TsaE is a bacterial protein that helps make the tRNA modification threonylcarbamoyladenosine. The site bound here by an antibody Fv spans a helix near its N terminus, the loop that follows, and neighboring helix ends and loops.

Target: MTSLNFTLKNIHQAAQFVLKHAQSNILCFHGQMGAGKTTLIKAIIAQLTGDGAQANSPTFGLVNEYTNENGETLAYHFDLYRIEDEAEALDMGIEEYLYGDKTVFLEWPEKISGLLPDASHYQIDIIDQNERKIGLK

Starting Fv: VH: QVKLVQSGAEVKKPGASVKVSCKASGYIFAFFDTAWVRQAPGQGLEWIGEIDLILDEINYAQKFQGRATMTADTSTSTVYMELSSLRSEDTAVYYCARDNLLQKGLDVWGQGTTVTVSS VL: DIQMTQSPSSLSASVGDRVTITCQASQDIGRLLNWYQQKPGKAPKLLIYYAKRLQSGVPSRFSGSGSGTDYTFTISSLQPEDIATYYCQQSVSLPWTFGGGTKVEIK

The two are predicted to dock like this:
Amino acid sequence: MTSLNFTLKNIHQAAQFVLKHAQSNILCFHGQMGAGKTTLIKAIIAQLTGDGAQANSPTFGLVNEYTNENGETLAYHFDLYRIEDEAEALDMGIEEYLYGDKTVFLEWPEKISGLLPDASHYQIDIIDQNERKIGLK
Amino acid sequence: QVKLVQSGAEVKKPGASVKVSCKASGYIFAFFDTAWVRQAPGQGLEWIGEIDLILDEINYAQKFQGRATMTADTSTSTVYMELSSLRSEDTAVYYCARDNLLQKGLDVWGQGTTVTVSS
Amino acid sequence: DIQMTQSPSSLSASVGDRVTITCQASQDIGRLLNWYQQKPGKAPKLLIYYAKRLQSGVPSRFSGSGSGTDYTFTISSLQPEDIATYYCQQSVSLPWTFGGGTKVEIK
Repeated sequence: MTSLNFTLKNIHQAAQFVLKHAQSNILCFHGQMGAGKTTLIKAIIAQLTGDGAQANSPTFGLVNEYTNENGETLAYHFDLYRIEDEAEALDMGIEEYLYGDKTVFLEWPEKISGLLPDASHYQIDIIDQNERKIGLK
Repeated sequence: QVKLVQSGAEVKKPGASVKVSCKASGYIFAFFDTAWVRQAPGQGLEWIGEIDLILDEINYAQKFQGRATMTADTSTSTVYMELSSLRSEDTAVYYCARDNLLQKGLDVWGQGTTVTVSS
Repeated sequence: DIQMTQSPSSLSASVGDRVTITCQASQDIGRLLNWYQQKPGKAPKLLIYYAKRLQSGVPSRFSGSGSGTDYTFTISSLQPEDIATYYCQQSVSLPWTFGGGTKVEIK
């Protein structure tokens, strides 16, 4: 299976698809604004934690840290939409996260393509108002 | 709190079938794959297969295709693995394990079920 | 199927020794390699995933490295509680396959 159609009702299937095809702790999500990248990432985090994760205030306004009830970091979520170039990402210390040992979810990864180590890349396409397609990129 | 508890030891004759249960607790059962791994006496680990309840997929190693059957009861958070046409070389400890899909690793294991096949 | 060749099959070392175990895959597995510890009479326990990442609660004396087809597991200072058999396992393609195991004993 190289792609999967989904809606909000069965978004857990898309979350499972991402997890089963992941080959890195860095998961990159491509797609146009409004494709559902953030919604899918939140569904994946909920699946990993059984809804026990807590989001903390972002360190740089571009990152959310998710922790369990014991305060242990489970994942980071970066939305790079507002980044102008790679120098800005370096200034915020993104390499510490990319080479760290925690799961990293990236939206708009093309903003830092020259900085990415090996990562898993996914494409979200809009099919219609309610339906999306998740695929390997 | 995360835990897998398996059914008790079984003694079977060649040609019979065995069905091992694996009950999950402390996590949302359907969100993780459940794998089965066996270990013959003095031997290494052998992956039998796994079941995915979200995508409704079951995968078996080629060696067990046609003999192993995995099923699940979501109301009791229990996975079953049945092995038919038993032979003496099926004597082993059978483990269920949770497949942590992001880590791609079996991060929680049951205590094991000893299946002995003897004439 | 991907063959996993693990060496040595057994070893004996003293407390405090550095212990090294190797695992070779029959093809590139992209660092999708796990290490498990199995103490006598117990189920295996995941120690390391993605070749080098420690599972939560695993002591820092355990480490992993490697890429492509060649992987290494290290115990920097062997402790008495580390008596076990250690297995590598690839998770890039089904069926998942394990190395033959390395039995570690204390002299």

Structures and outcomes are all computed: each effect is judged by a structure predictor's interface score, and nothing is measured experimentally. Numbering is sequential along each chain; binder residues carry VH or VL, and unprefixed residues are the target's.

Initially, VH D33, VH D52 and VH E57 form salt bridges with K20, VH I54 and VH L55 lie along the same helix, and VH L102 rests among L19, L48 and T103. VL covers Q23 to N25 and reaches D101.

Round 1 combines VH I28->Y/F32->Q/D52->S with VL R31->Y and is inferior by the score. Serine in CDR-H2 gives up the K20 salt bridge and Q16 hydrogen bond, while VL Y31 cannot bridge to D118. These losses may outweigh the packing VH Y28 gains against T49.

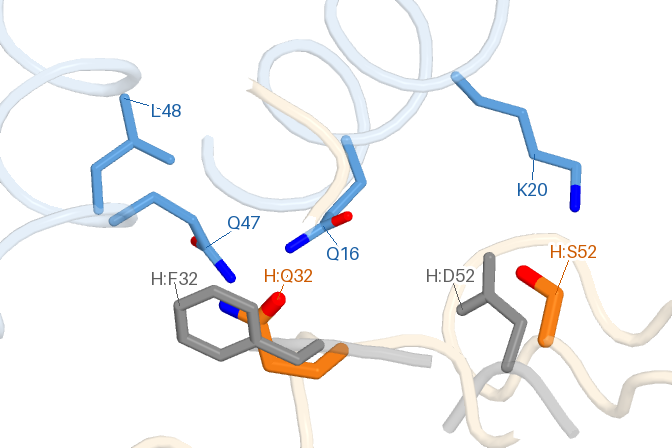
VH D52->S/F32->Q near Q16, K20, Q47 and L48, with old side chains gray, new ones orange and target residues blue. Only one of the repeated predictions is pictured each time, with dashes for its possible hydrogen bonds; a bond that most other predictions lack is treated as absent in the text.

Round 2, VH L55->F with VL L32->P, scores about the same as its parent. The larger CDR-H2 side chain reaches L4, but proline in CDR-L1 only grazes Q23, and VH E57 loses its salt bridge. Gains and losses may cancel.

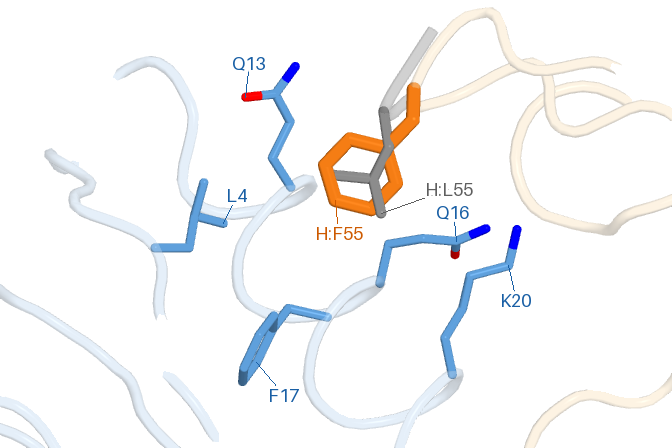
VH L55->F beside L4, Q13, Q16 and F17.

In round 3, VH L102->V with VL R53->M leaves the score essentially unchanged. The shorter valine in CDR-H3 keeps only L48, and methionine stays against D101 without arginine's hydrogen bonds to N25 and G100. Those bonds appear dispensable.

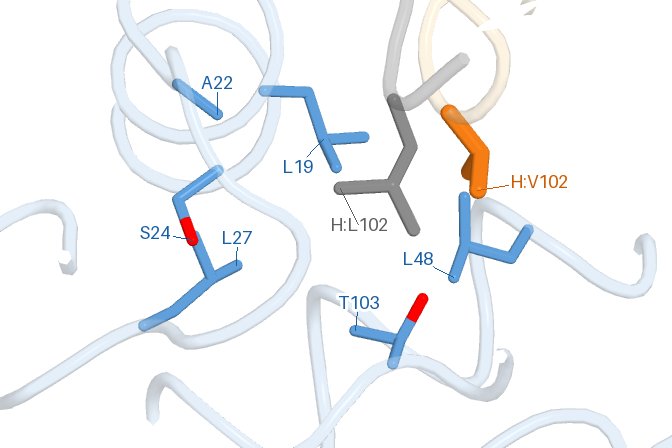
VH L102->V among L19, L48 and T103.

Round 4 makes VH F31->Q/E50->W/L102->K and VL R53->K, and predicted binding weakens. Tryptophan packs against K20, but the other new residues loosen their contacts. VH K102 brings a charge to the largely nonpolar patch around L48, a plausible but unisolated cost.

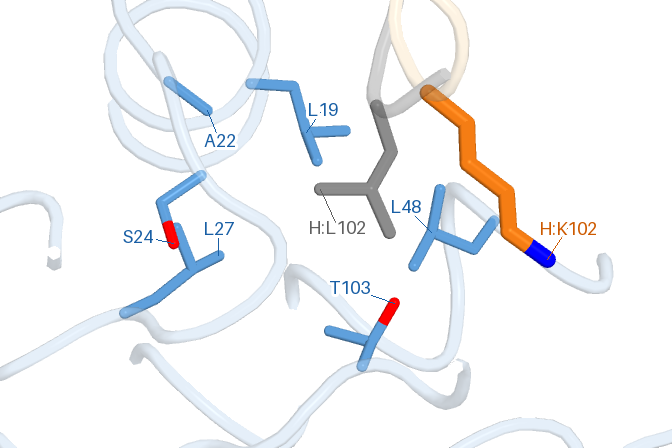
VH L102->K among L19, L48 and T103.

Round 5, VH D33->Y/D52->P/I54->Y/L101->Y, is far inferior by the score. The variant cannot be placed reliably, so its contacts are unknown. Removing two acidic partners of K20 while crowding the helix with rings is a possible cause.

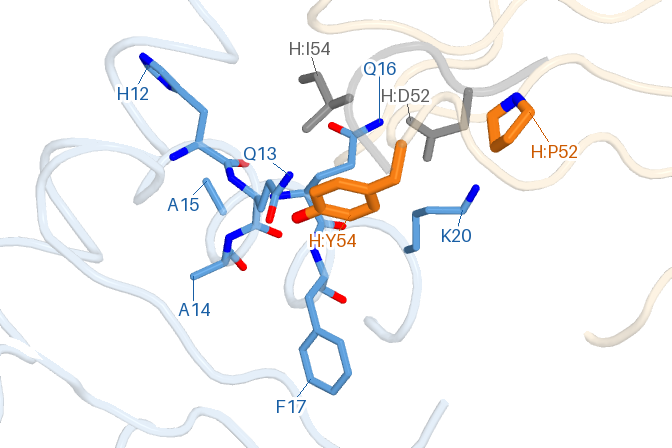
VH I54->Y/D52->P, overlaid on the parent's pose, near H12, Q13, Q16 and K20.

With VH I28->T/L102->I, round 6 is level with the parent. Isoleucine preserves the packing against L19, L48 and T103, as suits a similar aliphatic group, and threonine gives up only a marginal contact with G50.

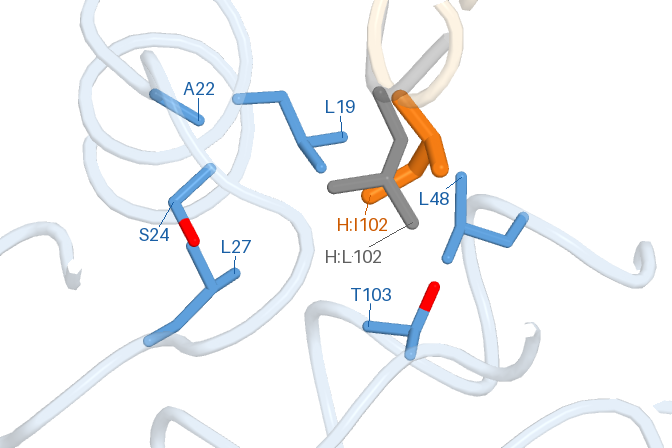
VH L102->I among L19, L48 and T103.

Round 7 introduces VH F31->S/K104->S and is predicted to bind more weakly. VH S31 loses the packing and backbone hydrogen bond to Q47, while VH S104 loses lysine's bonds to the backbone of L19 and K20. Serine is probably too short for these roles.

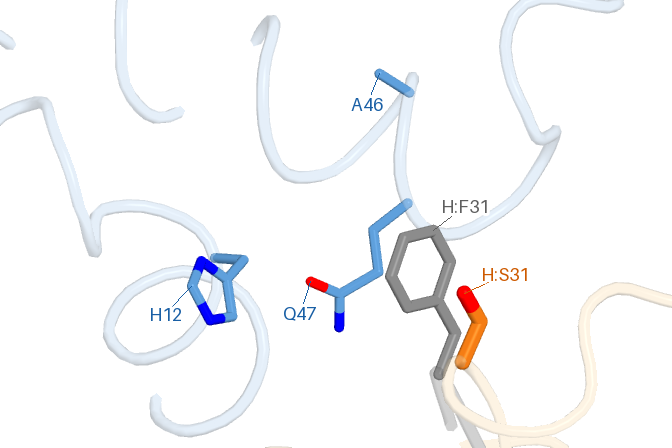
VH F31->S near H12, A46 and Q47.

Round 8 joins VH L55->F to VL K52->R/R53->A/W96->Y, is superior by the score, and becomes the parent. Phenylalanine adds the nonpolar L4 and F17 to its neighbors. In CDR-L2, VL R52 hydrogen-bonds to the Y99 backbone where lysine had no stable partner, while VL A53 retains only D101 packing. VL Y96 stays off the target. Since the phenylalanine brought no net gain in round 2, the VL changes may contribute.

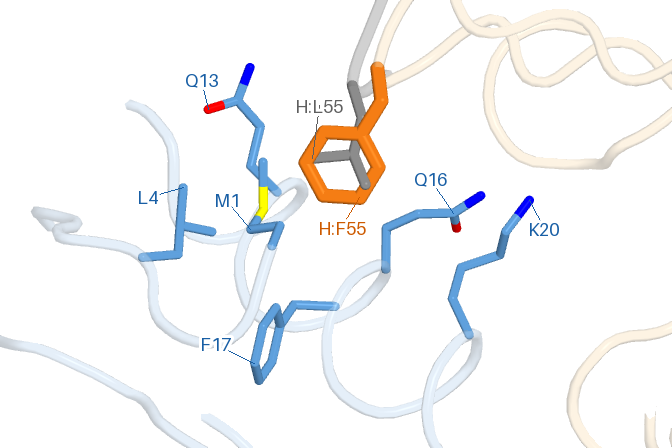
VH L55->F with L4, Q13, Q16 and F17.

Round 9 applies VH F32->R/F55->V and VL R52->S/L54->V, and predicted binding is much weaker. No dependable pose emerges. The replaced side chains had engaged L48, the L4 and F17 patch, and the Y99 backbone, but their contributions cannot be separated.

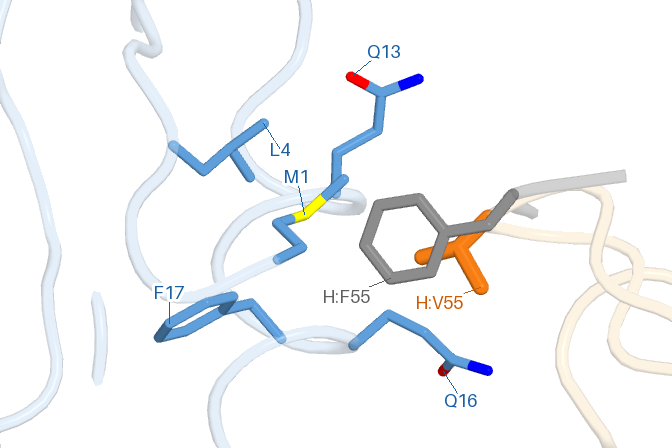
VH F55->V, overlaid on the parent's pose, near L4, Q13, Q16 and F17.

Round 10, VL R31->I/V92->R, is predicted to bind more tightly and is carried forward. Isoleucine settles against S24, whereas the arginine it replaces merely brushed N25. VL R92, like the valine before it, hardly meets Q23. Contacts also form elsewhere, including VH L102 with L19 and VL Y49 with the D101 backbone, suggesting a small shift in seating.

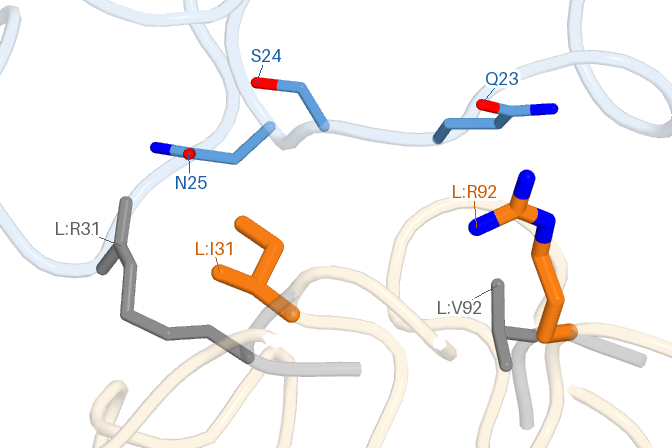
VL R31->I/V92->R along Q23, S24 and N25.

Round 11 pairs VH F31->Y/I54->V with VL L32->P/Y49->W; superior by the score, it becomes the parent. The framework tryptophan trades a backbone hydrogen bond for broad packing across N25, D101 and K102. VH Y31 and VL P32 preserve their predecessors' contacts, while VH V54 releases H12. New hydrogen bonds link VL S56 to K102 and VL R92 to Q23, so the gain plausibly arises on the VL side.

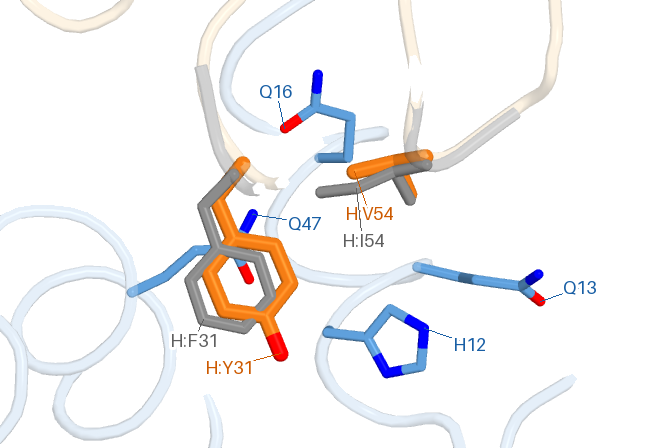
VH I54->V/F31->Y near H12, Q13, Q16 and Q47.

In round 12, VL I31->F/S56->R is markedly inferior by the score. Phenylalanine still meets S24, and arginine exchanges the K102 hydrogen bond for a salt bridge with E72. Meanwhile VL W49 loses D101 and K102, and VL R52 loses L98, so the new ion pair may come at the expense of neighboring contacts.

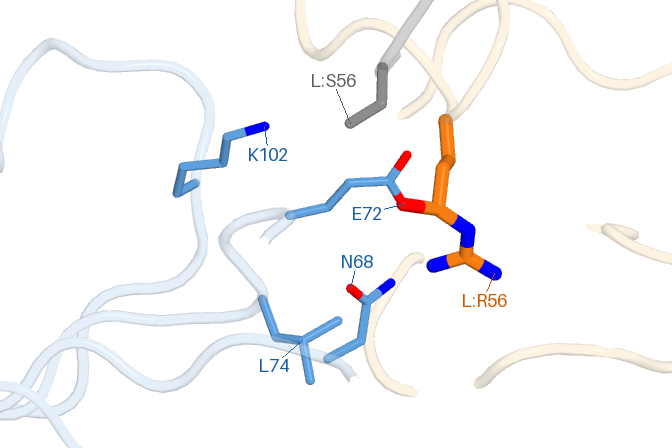
VL S56->R near N68, E72, L74 and K102.

Round 13, VH F55->Y/L101->D with VL R52->K/S56->L, is predicted to bind far more weakly. Lysine does not reproduce arginine's backbone bonds to L98, Y99 and G100, and leucine leaves K102 for E72. Tyrosine swaps some nonpolar packing for backbone hydrogen bonds. Aspartate bonds to Q16 but puts a charge against L19, which may be costly to desolvate.

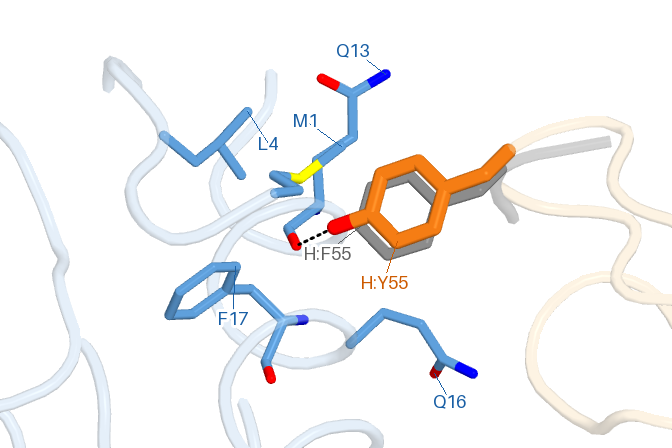
VH F55->Y beside M1, L4, Q13, Q16 and F17.

VL R52->H/A53->Y, in round 14, is inferior by the score. Tyrosine gains hydrogen bonds to N25 and G100, yet histidine makes no lasting contact, and VL W49 loses some packing. The new bonds apparently cannot replace arginine's long reach to the backbone from L98 to G100.

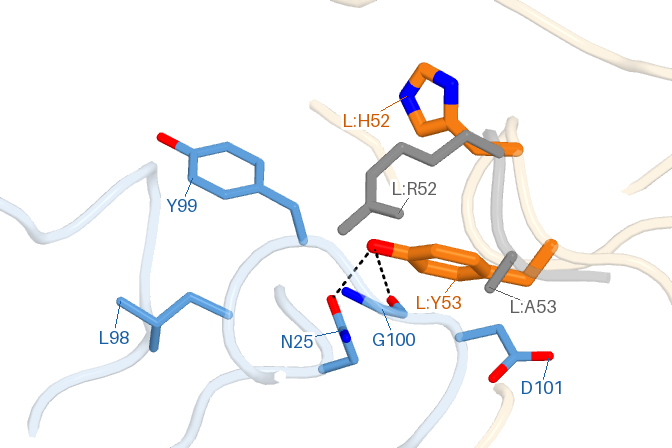
VL A53->Y/R52->H near N25, L98, Y99, G100 and D101.

Round 15 combines VH I28->L/Y31->L/D33->A with VL S56->I, and predicted binding falls sharply. Both leucines maintain the earlier packing. Alanine, however, abandons Q16 and K20, and isoleucine loses the K102 hydrogen bond. These polar losses are the likelier causes, even though VH E57 regains its bridge to K20.

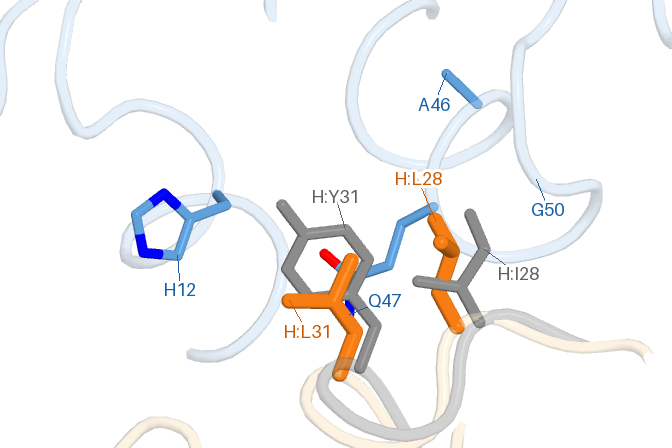
VH Y31->L/I28->L near H12, Q47 and G50.

Round 16, VL W49->N/Y50->N/R52->L/A53->H, scores far below the parent. The asparagines forfeit nearly all the aromatic packing over Q23 to N25, D101 and K102, and leucine's side chain cannot donate hydrogen bonds. Histidine's added contact with N25 seems little compensation.

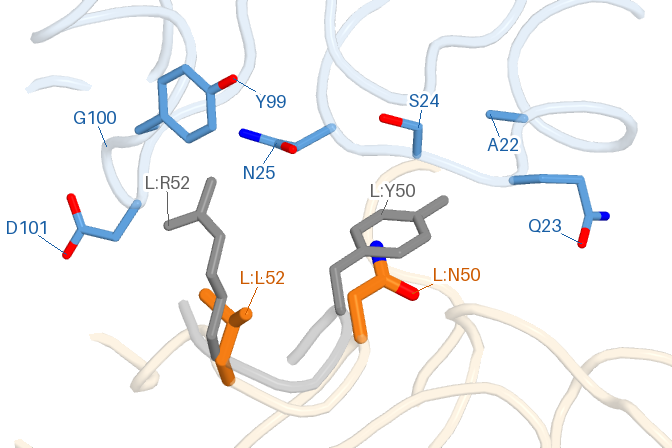
VL R52->L/Y50->N near Q23, S24, N25, Y99 and G100.

The best design is that of round 11, which accumulates the mutations of rounds 8, 10 and 11. It is far superior to the start by the score, and its interface is confidently predicted.

Final Fv: VH: QVKLVQSGAEVKKPGASVKVSCKASGYIFAYFDTAWVRQAPGQGLEWIGEIDLVFDEINYAQKFQGRATMTADTSTSTVYMELSSLRSEDTAVYYCARDNLLQKGLDVWGQGTTVTVSS VL: DIQMTQSPSSLSASVGDRVTITCQASQDIGIPLNWYQQKPGKAPKLLIWYARALQSGVPSRFSGSGSGTDYTFTISSLQPEDIATYYCQQSRSLPYTFGGGTKVEIK

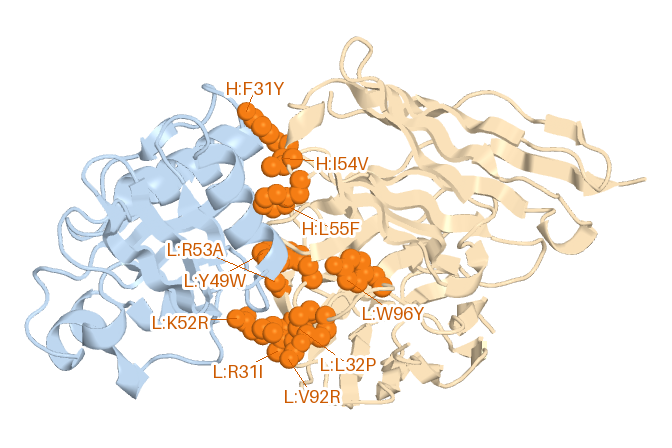
The final complex, with the target pale blue, the binder pale orange and side chains that differ from the start as orange spheres.

The predictions favor a binder that holds the helix with VH and the adjacent loops with VL, although mutations came in groups and individual preferences remain inferences. On the helix, they favor acids around K20 (VH D33, VH E50 and VH D52), phenylalanine at VH 55 over L4 and F17, and lysine at VH 104 for the K20 backbone. Aliphatic side chains suit VH 101 and VH 102, the latter tolerating isoleucine or valine, and an aromatic ring suits VH 31 against Q47.

Across the loops, they favor aromatics at VL 49 and VL 50, isoleucine at VL 31 against S24, arginine at VL 52 to bond with the backbone from L98 to G100, and a small polar serine at VL 56 for K102. They disfavor stripping acids from around K20, charging the CDR-H3 leucine positions, replacing VL R52, and enlarging VL S56 toward E72, even when that creates a salt bridge.